# Antibody variants against the glycine cleavage system H protein

This site on the bacterial glycine cleavage system H protein posed a problem of mixed chemistry: valines, leucines and a phenylalanine lay among acidic side chains, lysines and exposed loop backbone. A binder had to cover the nonpolar surface without leaving buried polar groups unpartnered. All structures and outcomes here were predicted by computer, and none was tested experimentally.

Target sequence: MKYTEEHEWLRVDGDLVVVGITAHAAEQLGDVVFVELPEPETQAAQGDEVCVIESVKAASDILAPLDGEIVEVNEKLLKSPGLVNEDPLGTWFFKMKIDDMSVLDDFMDEDAYNEMIG

Starting antibody Fv: VH: QVQLQQWGAGLLKPSETLSLTCAVYGGSIDFHWWSWIRQPPGKGLEWIGEIFNARHIYYNPSLKSRVTMSVDTSKNQFSLKVSSVTAADTAVYFCARSELGYDAMGVWGKGTTVTVSS VL: QSVLTQPPSASGTPGQRVSISCSGSSSIMISQFVWWYQQLPGTAPKLLIFADDQRPSGVPDRFSGSKSGTSASLAISGLRSEDEADYYCAAYDAKLRSDVFGTGTKVTVL

Predicted complex (target, then binder):
């Protein structure tokens, strides 16, 4: 599993990259009450704002971690955003198809991520 | 300990506008989905719509052209209007509040009987 | 048009187990959680099960929910006379951006 500086986790599932937020990010947000997801077949550039998360404390965006196509979204989050707090590592937001899977080698592993967050 | 109190005109003529209000006691209107549901005599439940803040509103597609929902945060109230009513709009109308983090209706009003004359 | 289909009725004697099915399209049943509501005669509905199988505080553990494939089920074990009510499943249809209630099941205690 790989991690971004934006507190996203990235998991490979076949030829797709599965994207969610870390337990640290979920804890910092607090109780999540709303999620907006992108439309499937959306082309995204790295850094594009693709999801909205709102909690009782804050609103935040999820950024596309990579250039690629968003091919699936987790529709359960539309009505059950509290899953983000209950199981952050098991609660994916979207899946991306990317051209070159080797770019994942540039992201942090778990130890590097844990060092970054202190 | 949240309680919902609902009111509105109970007898309408065809083509009039149904207007119902739901007041929230013992809690804030913020951070929850607020719903309207109706039940025609002897029939099942029909979801009308839900609102989260003034900007996240979803309506049953079969009613969408005739339905408006709104929130008045200063009064801690939310409202339903159904335009151009017919006898088919005769029902008991319920307001309801979601659970935090889930769009499941855990708190319900007692219902308002609305009759549209034929 | 999204439809969650339930049997129109179910019955049992006190102490028996009664199960109520709820079926719908794969786009609803697989992609979304199912909720269950109990409606006692002349009252507003009450949330009985959320997120397929979770009981809110105050709901007895003799009520249980499950889902497999495109079918969900509510089970009532140790049936009691106060369980005589209408039961509705519900789910979100993401294509329509709309909640949908099931057709409803009247449970009779004999």
């Amino acid at each position: 599993m790989k991690y971004t500086e934006e507190h996203e986790w990235l998991r490979v599932d076949g030829d797709l990259v599965v994207v969610g937020i870390t337990a640290h990010a979920a804890e910092q947000l607090g109780d999540v009450v709303f999620v907006e997801l992108p439309e499937p077949e959306t082309q995204a550039a790295q850094g594009d704002e693709v999801c909205v998360i709102e909690s009782v404390k804050a609103a935040s965006d999820i950024l596309a971690p990579l250039d690629g196509e968003i091919v699936e979204v987790n529709e359960k989050l539309l009505k059950s955003p509290g899953l983000v707090n209950e199981d952050p590592l098991g609660t994916w937001f979207f899946k991306m198809k990317i051209d070159d899977m080797s770019v994942l080698d540039d992201f942090m592993d778990e130890d590097a991520y844990n060092e970054m967050i202190g | 300990q949240v309680q919902l109190q609902q009111w509105g005109a109970g007898l309408l003529k065809p083509s009039e506008t149904l207007s119902l209000t739901c007041a929230v006691y013992g809690g804030s209107i913020d951070f929850h989905w607020w719903s309207w549901i109706r039940q025609p005599p002897g029939k099942g439940l029909e979801w009308i719509g839900e609102i989260f803040n003034a900007r996240h509103i979803y309506y049953n597609p079969s009613l969408k052209s005739r339905v408006t929902m709104s929130v008045d945060t200063s009064k801690n109230q939310f409202s339903l209007k159904v335009s151009s009513v017919t006898a088919a709009d005769t029902a008991v109308y319920f307001c309801a509040r979601s659970e935090l983090g889930y769009d499941a209706m855990g708190v319900w009003g007692k219902g308002t009987t609305v009759t549209v004359s034929s | 048009q999204s439809v969650l289909t339930q049997p129109p009725s179910a019955s049992g004697t006190p102490g028996q187990r009664v199960s109520i099915s709820c079926s719908g399209s794969s786009s609803i049943m697989i992609s979304q959680f199912v909720w269950w509501y109990q409606q006692l005669p002349g009252t507003a509905p009450k949330l009985l099960i959320f997120a397929d199988d979770q009981r809110p505080s105050g709901v007895p553990d003799r009520f249980s929910g499950s889902k497999s494939g495109t079918s969900a089920s509510l089970a009532i074990s140790g049936l009691r006379s106060e369980d005589e009510a209408d039961y509705y499943c519900a789910a979100y249809d993401a294509k329509l951006r709309s909640d949908v209630f099931g057709t409803g099941t009247k449970v009779t205690v004999l």

Binder residues carry H: for the heavy chain or L: for the light chain, and target residues have no prefix. Numbering is sequential along each chain. Each step was made from, and compared with, the best design so far, called the parent.

## 1. H:Leu100 and L:Ser31

H:Leu100 to Ala with L:Ser31 to Asn came out behind in the prediction. The leucine, in CDR-H3, had rested against target Asp31 and Val33, while the CDR-L1 serine only grazed Glu75 and Lys76. The variant could not be placed reliably. Alanine may have covered too little surface, though neither edit was tested alone.

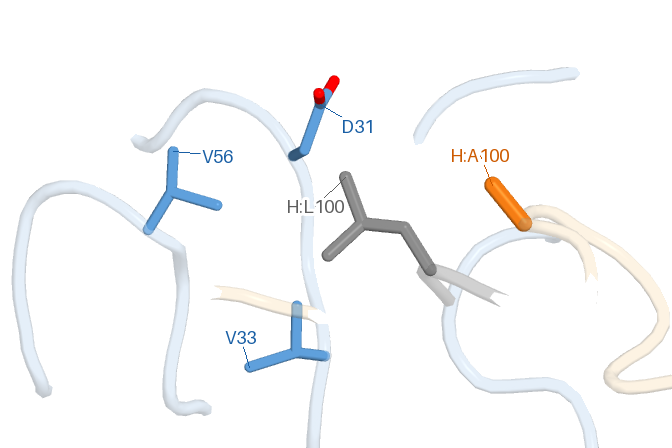
H:Leu100 to Ala near Asp31, Val33 and Val56, with the old side chain gray, the new one orange and target residues blue. Here and below, any dashes link polar atoms that lie close in one sampled model; the text counts only contacts that most of the models share.

## 2. H:Phe31 and H:Phe52

The prediction put H:Phe31 to Met with H:Phe52 to Val behind the parent. Both rings had touched Val33, with H:Phe31 in CDR-H1 also reaching Val56 and H:Phe52 in CDR-H2 reaching Phe34. No dependable pose emerged, but removing both rings plausibly thinned the cover over this hydrophobic patch.

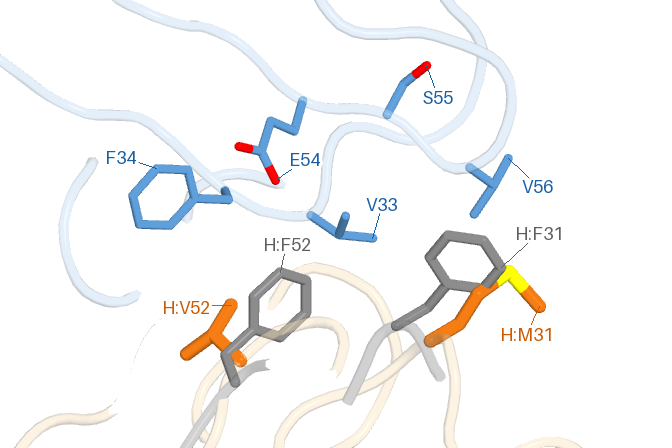
H:Phe31 to Met and H:Phe52 to Val beside target Val33, Phe34 and Val56.

## 3. H:Asn53 and H:Leu100

H:Asn53 to Asp with H:Leu100 to Phe fell behind. The CDR-H2 asparagine had lain at the edge of Glu54, so aspartate may have brought like charges together. A rigid ring might also have fitted poorly where leucine met Asp31 and Val33. With the pose uncertain, both explanations remained guesses.

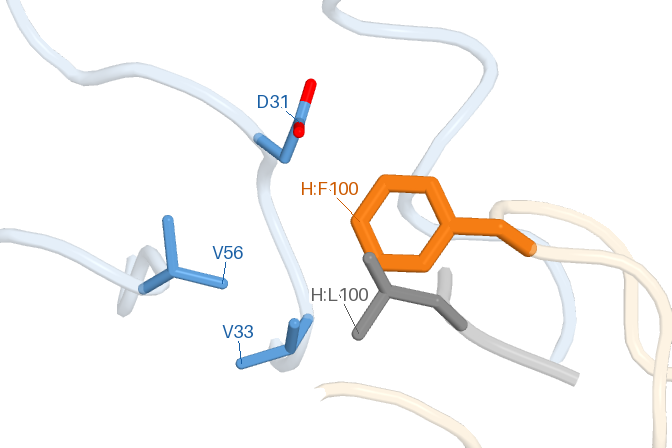
H:Leu100 to Phe with target Asp31, Val33 and Val56.

## 4. H:Phe31 and H:Asp103

Combining H:Phe31 to Met with H:Asp103 to Trp left the design far behind in the prediction, without a trustworthy pose. The CDR-H3 aspartate had lain against Lys79, forming a salt bridge and a backbone hydrogen bond. Tryptophan removed that charge and added bulk, while methionine replaced the ring on Val33 and Val56. Either could have contributed.

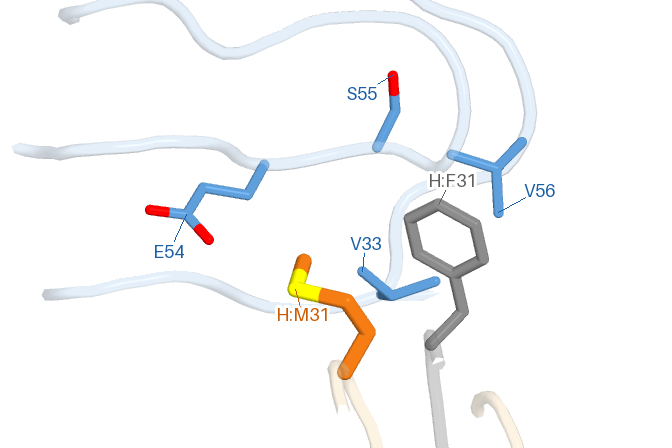
H:Phe31 to Met near target Val33, Glu54, Ser55 and Val56.

## 5. H:Asp103 and L:Ala94

H:Asp103 to Trp, this time with L:Ala94 to Tyr, came out behind. The CDR-L3 alanine had sat against Glu75, on the same helical stretch as the aspartate's partner, Lys79. Two large aromatics may have crowded that stretch, but the modelled complex was too uncertain to show it.

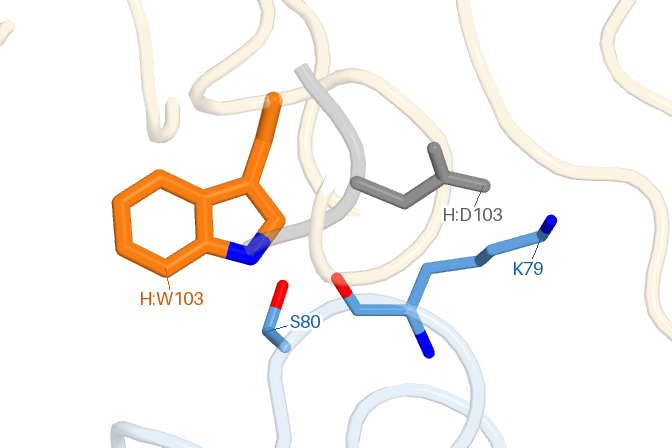
H:Asp103 to Trp by target Lys79 and Ser80, with the variant laid onto the parent's pose.

## 6. L:Gln32 and L:Ala94

The variant with L:Gln32 to Arg and L:Ala94 to Gly trailed the parent. Both original residues had contacted Glu75, and the CDR-L1 glutamine had hydrogen-bonded to its backbone. The new contacts could not be established. Although arginine complements glutamate in charge, it may not have reproduced that bond, and glycine gave up alanine's methyl group.

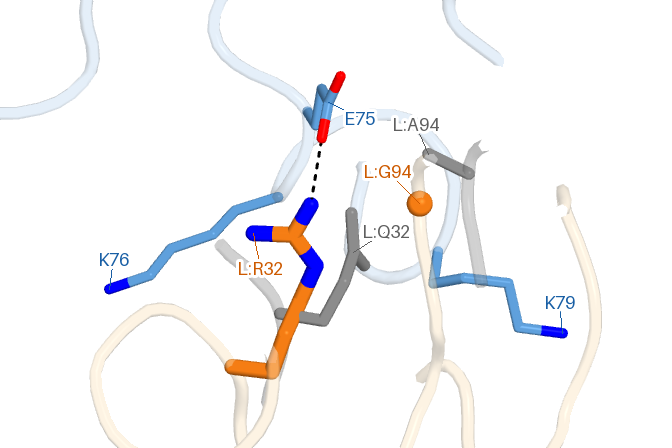
L:Gln32 to Arg and L:Ala94 to Gly alongside target Glu75, Lys76 and Lys79.

## 7. H:His56 and H:Gly101

H:His56 to Arg with H:Gly101 to Met finished behind in the prediction. The CDR-H2 histidine had leaned on Phe34, and the CDR-H3 glycine had made a backbone hydrogen bond with Gly82. Both replacements were long and flexible, but without a reliable pose the contacts did not explain the loss.

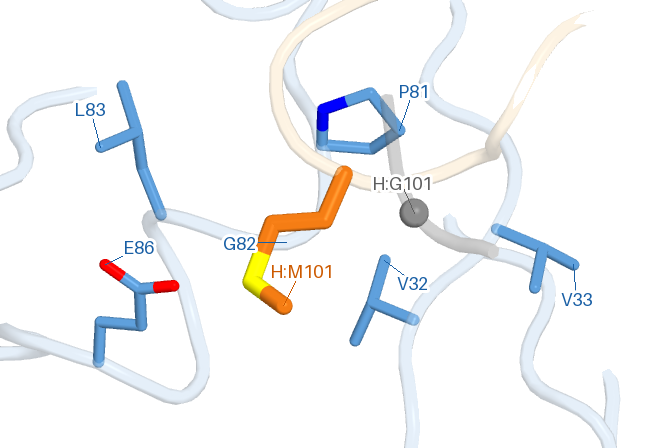
H:Gly101 to Met near target Pro81, Gly82, Leu83 and Glu86, with the variant laid onto the parent's pose.

## 8. H:Leu100 and L:Phe33

With H:Leu100 to Tyr and L:Phe33 to Glu, the design came out behind, and its placement was unresolved. The CDR-L1 phenylalanine had covered Lys76, Ser80 and Leu83. A carboxylate was probably a poor substitute beside Leu83, though the tyrosine replacing leucine at Asp31 and Val33 could also have been responsible.

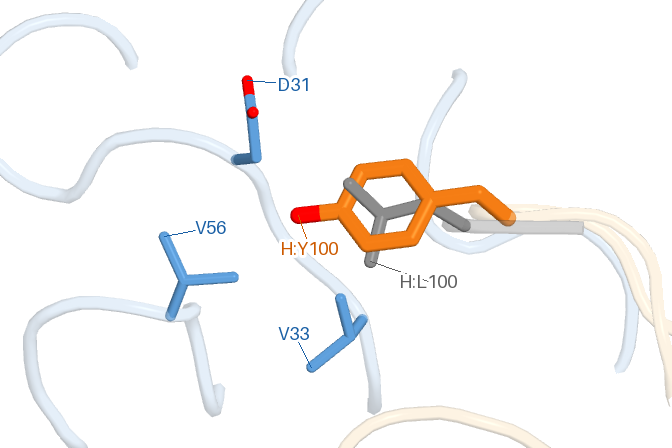
H:Leu100 to Tyr with target Asp31, Val33 and Val56.

## 9. H:Leu100 and H:Gly101

H:Leu100 to Arg with H:Gly101 to Val came out ahead in the prediction and became the parent. Leucine's contacts with Asp31 and Val33 disappeared, the backbone hydrogen bond to Gly82 passed to H:Arg100, and H:Val101 settled against Gly82 and Glu86.

Elsewhere, H:Trp33 gained a hydrogen bond to the Val33 backbone and H:His56 gained one to Glu54. H:Phe31 lost its packing with Val33, as did H:Trp33 and H:Phe52 with Phe34. The benefit may therefore have come from a reseating of the heavy chain, and neither edit could be credited alone.

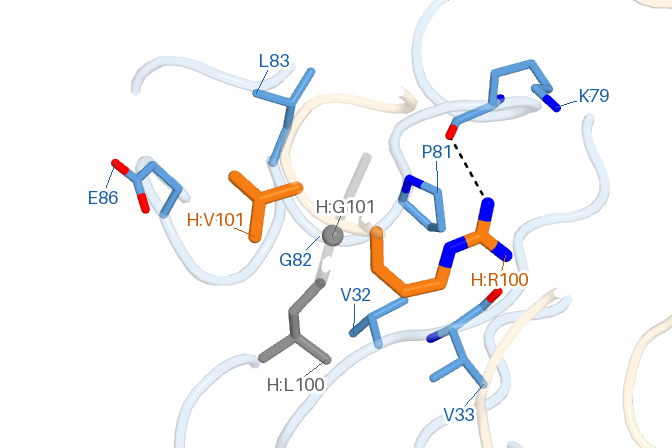
H:Leu100 to Arg and H:Gly101 to Val near target Val33, Gly82 and Glu86, with the old binder laid onto the new pose.

## 10. H:Phe52

The single edit H:Phe52 to Arg dropped far behind the new parent. The ring had rested on Val33, and the variant had no credible pose. A charged side chain probably suited this nonpolar contact badly, and together with step 2 the result suggested a need for a large hydrophobic group.

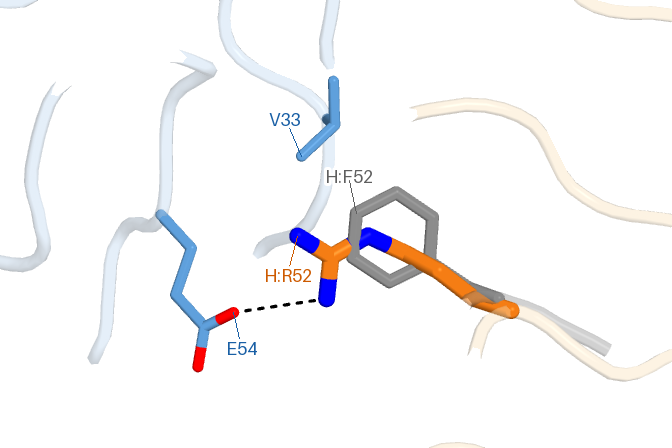
H:Phe52 to Arg beside target Val33 and Glu54.

## 11. L:Phe33

L:Phe33 to Pro ended far behind in the prediction. Phenylalanine had lain across Lys76 and Leu83, and after the edit the binding geometry was uncertain. Proline lacked the ring's reach and may also have distorted CDR-L1. As in step 8, removing this aromatic went with a poorer result.

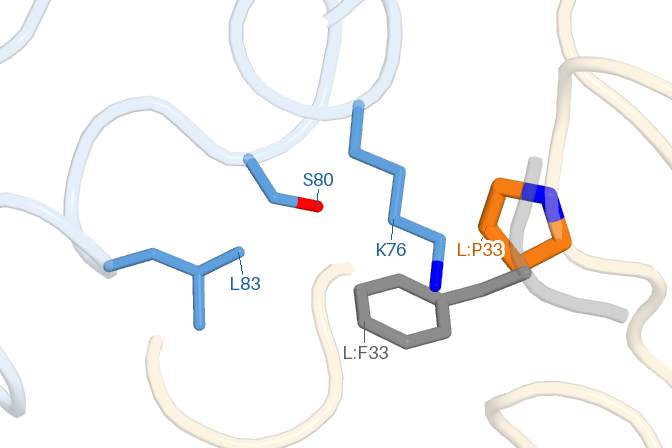
L:Phe33 to Pro facing target Lys76, Ser80 and Leu83.

## 12. H:Asp103 and L:Ser31

H:Asp103 to Gly with L:Ser31 to Lys moved far ahead, and both edits were carried forward. In the parent, the aspartate still touched Lys79 but no longer formed its original salt bridge. Glycine only brushed Lys79 and Ser80, while L:Lys31 stayed as marginal to Glu75 and Lys76 as the serine had been.

The new contacts appeared at H:Arg100, which pressed against Gly82 and hydrogen-bonded to Asn85 and the Val32 backbone. Glycine may have let CDR-H3 settle more closely, and both edits made the binder more positive toward an acidic target. Their shares could not be separated.

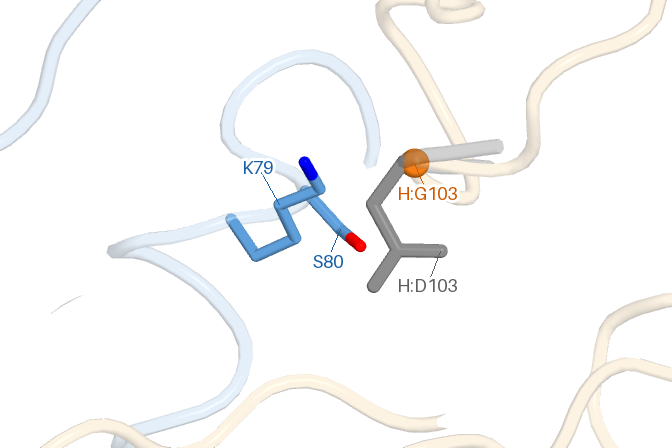
H:Asp103 to Gly next to target Lys79 and Ser80.

## 13. L:Ala94 and L:Asp99

The prediction placed L:Ala94 to Trp with L:Asp99 to Glu far behind. Tryptophan kept the Glu75 contact and reached Leu78, while glutamate preserved the salt bridge to Lys79. However, L:Tyr92 lost its hold on Leu78. The larger side chains may have crowded CDR-L3, although these modest contact changes did not fully explain so large a drop.

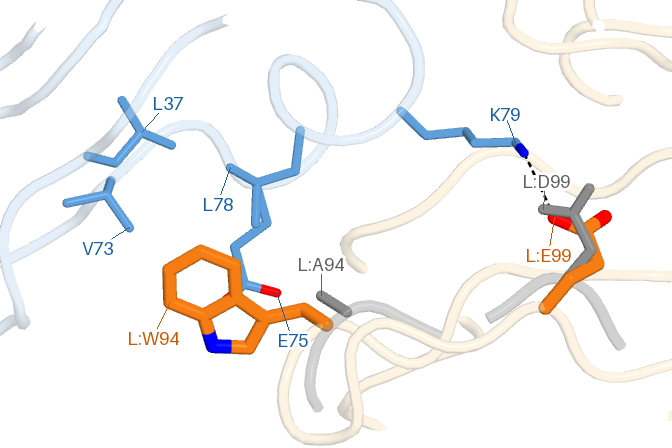
L:Ala94 to Trp and L:Asp99 to Glu near target Glu75, Leu78 and Lys79.

## 14. H:Phe31

H:Phe31 to Gly came out ahead and was kept. The ring had been packing only against Val56, and glycine scarcely reached Val33 or Val56. H:Arg100 also lost its packing with Gly82. The contacts did not explain the gain, though a more flexible CDR-H1 was one possibility.

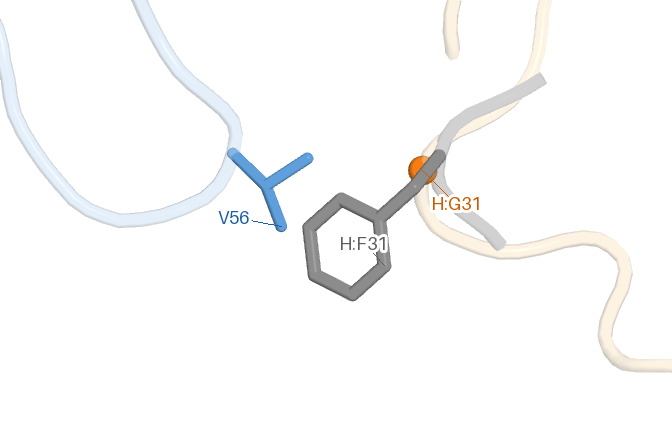
H:Phe31 to Gly beside target Val56.

## 15. H:His56 and H:Arg100

H:His56 to Arg with H:Arg100 to Gly fell far behind in the prediction. H:Arg56 stayed on Phe34 and replaced the hydrogen bond to Glu54 with a salt bridge. H:Gly100 kept the backbone bond to Gly82 but lost arginine's packing and salt bridge with Asp31, along with its hydrogen bonds to Val32 and Asn85. Losing that network seemed the likelier cause, although H:Arg56 had also been part of a losing pair in step 7.

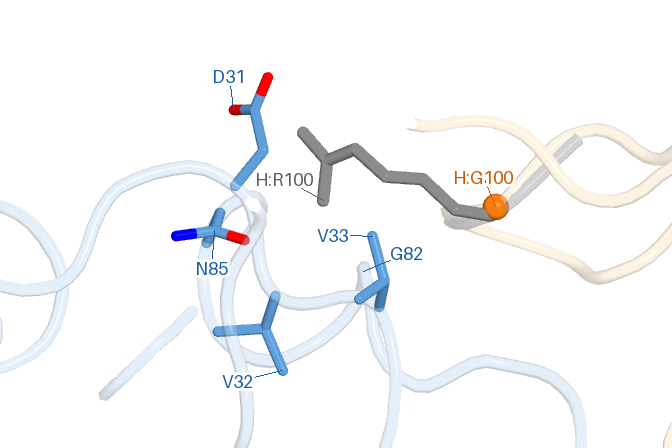
H:Arg100 to Gly among target Asp31, Val32, Gly82 and Asn85.

## The resulting design

The best design came from step 14 and stood far ahead of the start in the prediction. It carried H:Phe31 to Gly, H:Leu100 to Arg, H:Gly101 to Val, H:Asp103 to Gly and L:Ser31 to Lys, and its interface was modelled with confidence.

Final sequence: VH: QVQLQQWGAGLLKPSETLSLTCAVYGGSIDGHWWSWIRQPPGKGLEWIGEIFNARHIYYNPSLKSRVTMSVDTSKNQFSLKVSSVTAADTAVYFCARSERVYGAMGVWGKGTTVTVSS VL: QSVLTQPPSASGTPGQRVSISCSGSSSIMIKQFVWWYQQLPGTAPKLLIFADDQRPSGVPDRFSGSKSGTSASLAISGLRSEDEADYYCAAYDAKLRSDVFGTGTKVTVL

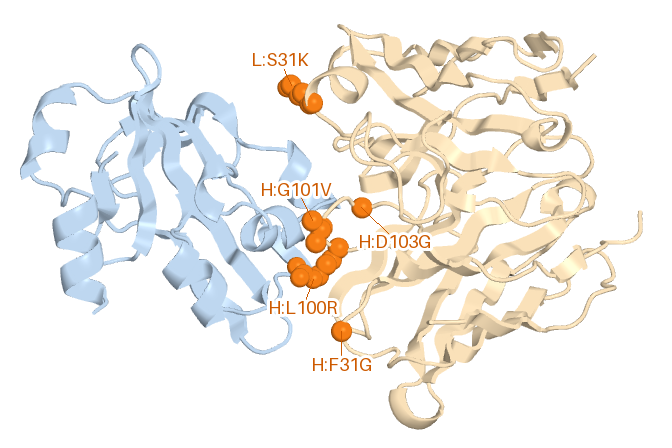
The final complex, with the target pale blue, the binder pale orange and side chains that differ from the start as orange spheres.

## What the predictions favored

In CDR-H3, the predictions favored a long, positive hydrogen-bond donor, H:Arg100, linking Asp31, Val32 and Asn85. Beside it, the compact H:Val101 and aromatic H:Tyr102 covered Leu83. Single edits gave the clearest support for two hydrophobic rings, H:Phe52 on Val33 and L:Phe33 on Lys76 and Leu83. Minimal side chains sufficed at H:Gly31 and H:Gly103, though only the former was tested alone.

The favored interface also surrounded Lys79 with the acids H:Glu50 and L:Asp99 and the aromatics L:Trp35 and L:Tyr92. H:Arg55 and H:His56 met Glu54, while H:Trp33 and L:Gln32 hydrogen-bonded to target backbone. None of these was varied in isolation.

The predictions argued against replacing either supported phenylalanine. More tentatively, because the edits came in pairs, they argued against stripping the H:Arg100 side chain, swapping H:His56 for arginine, or putting bulky aromatics in place of H:Gly103 or L:Ala94.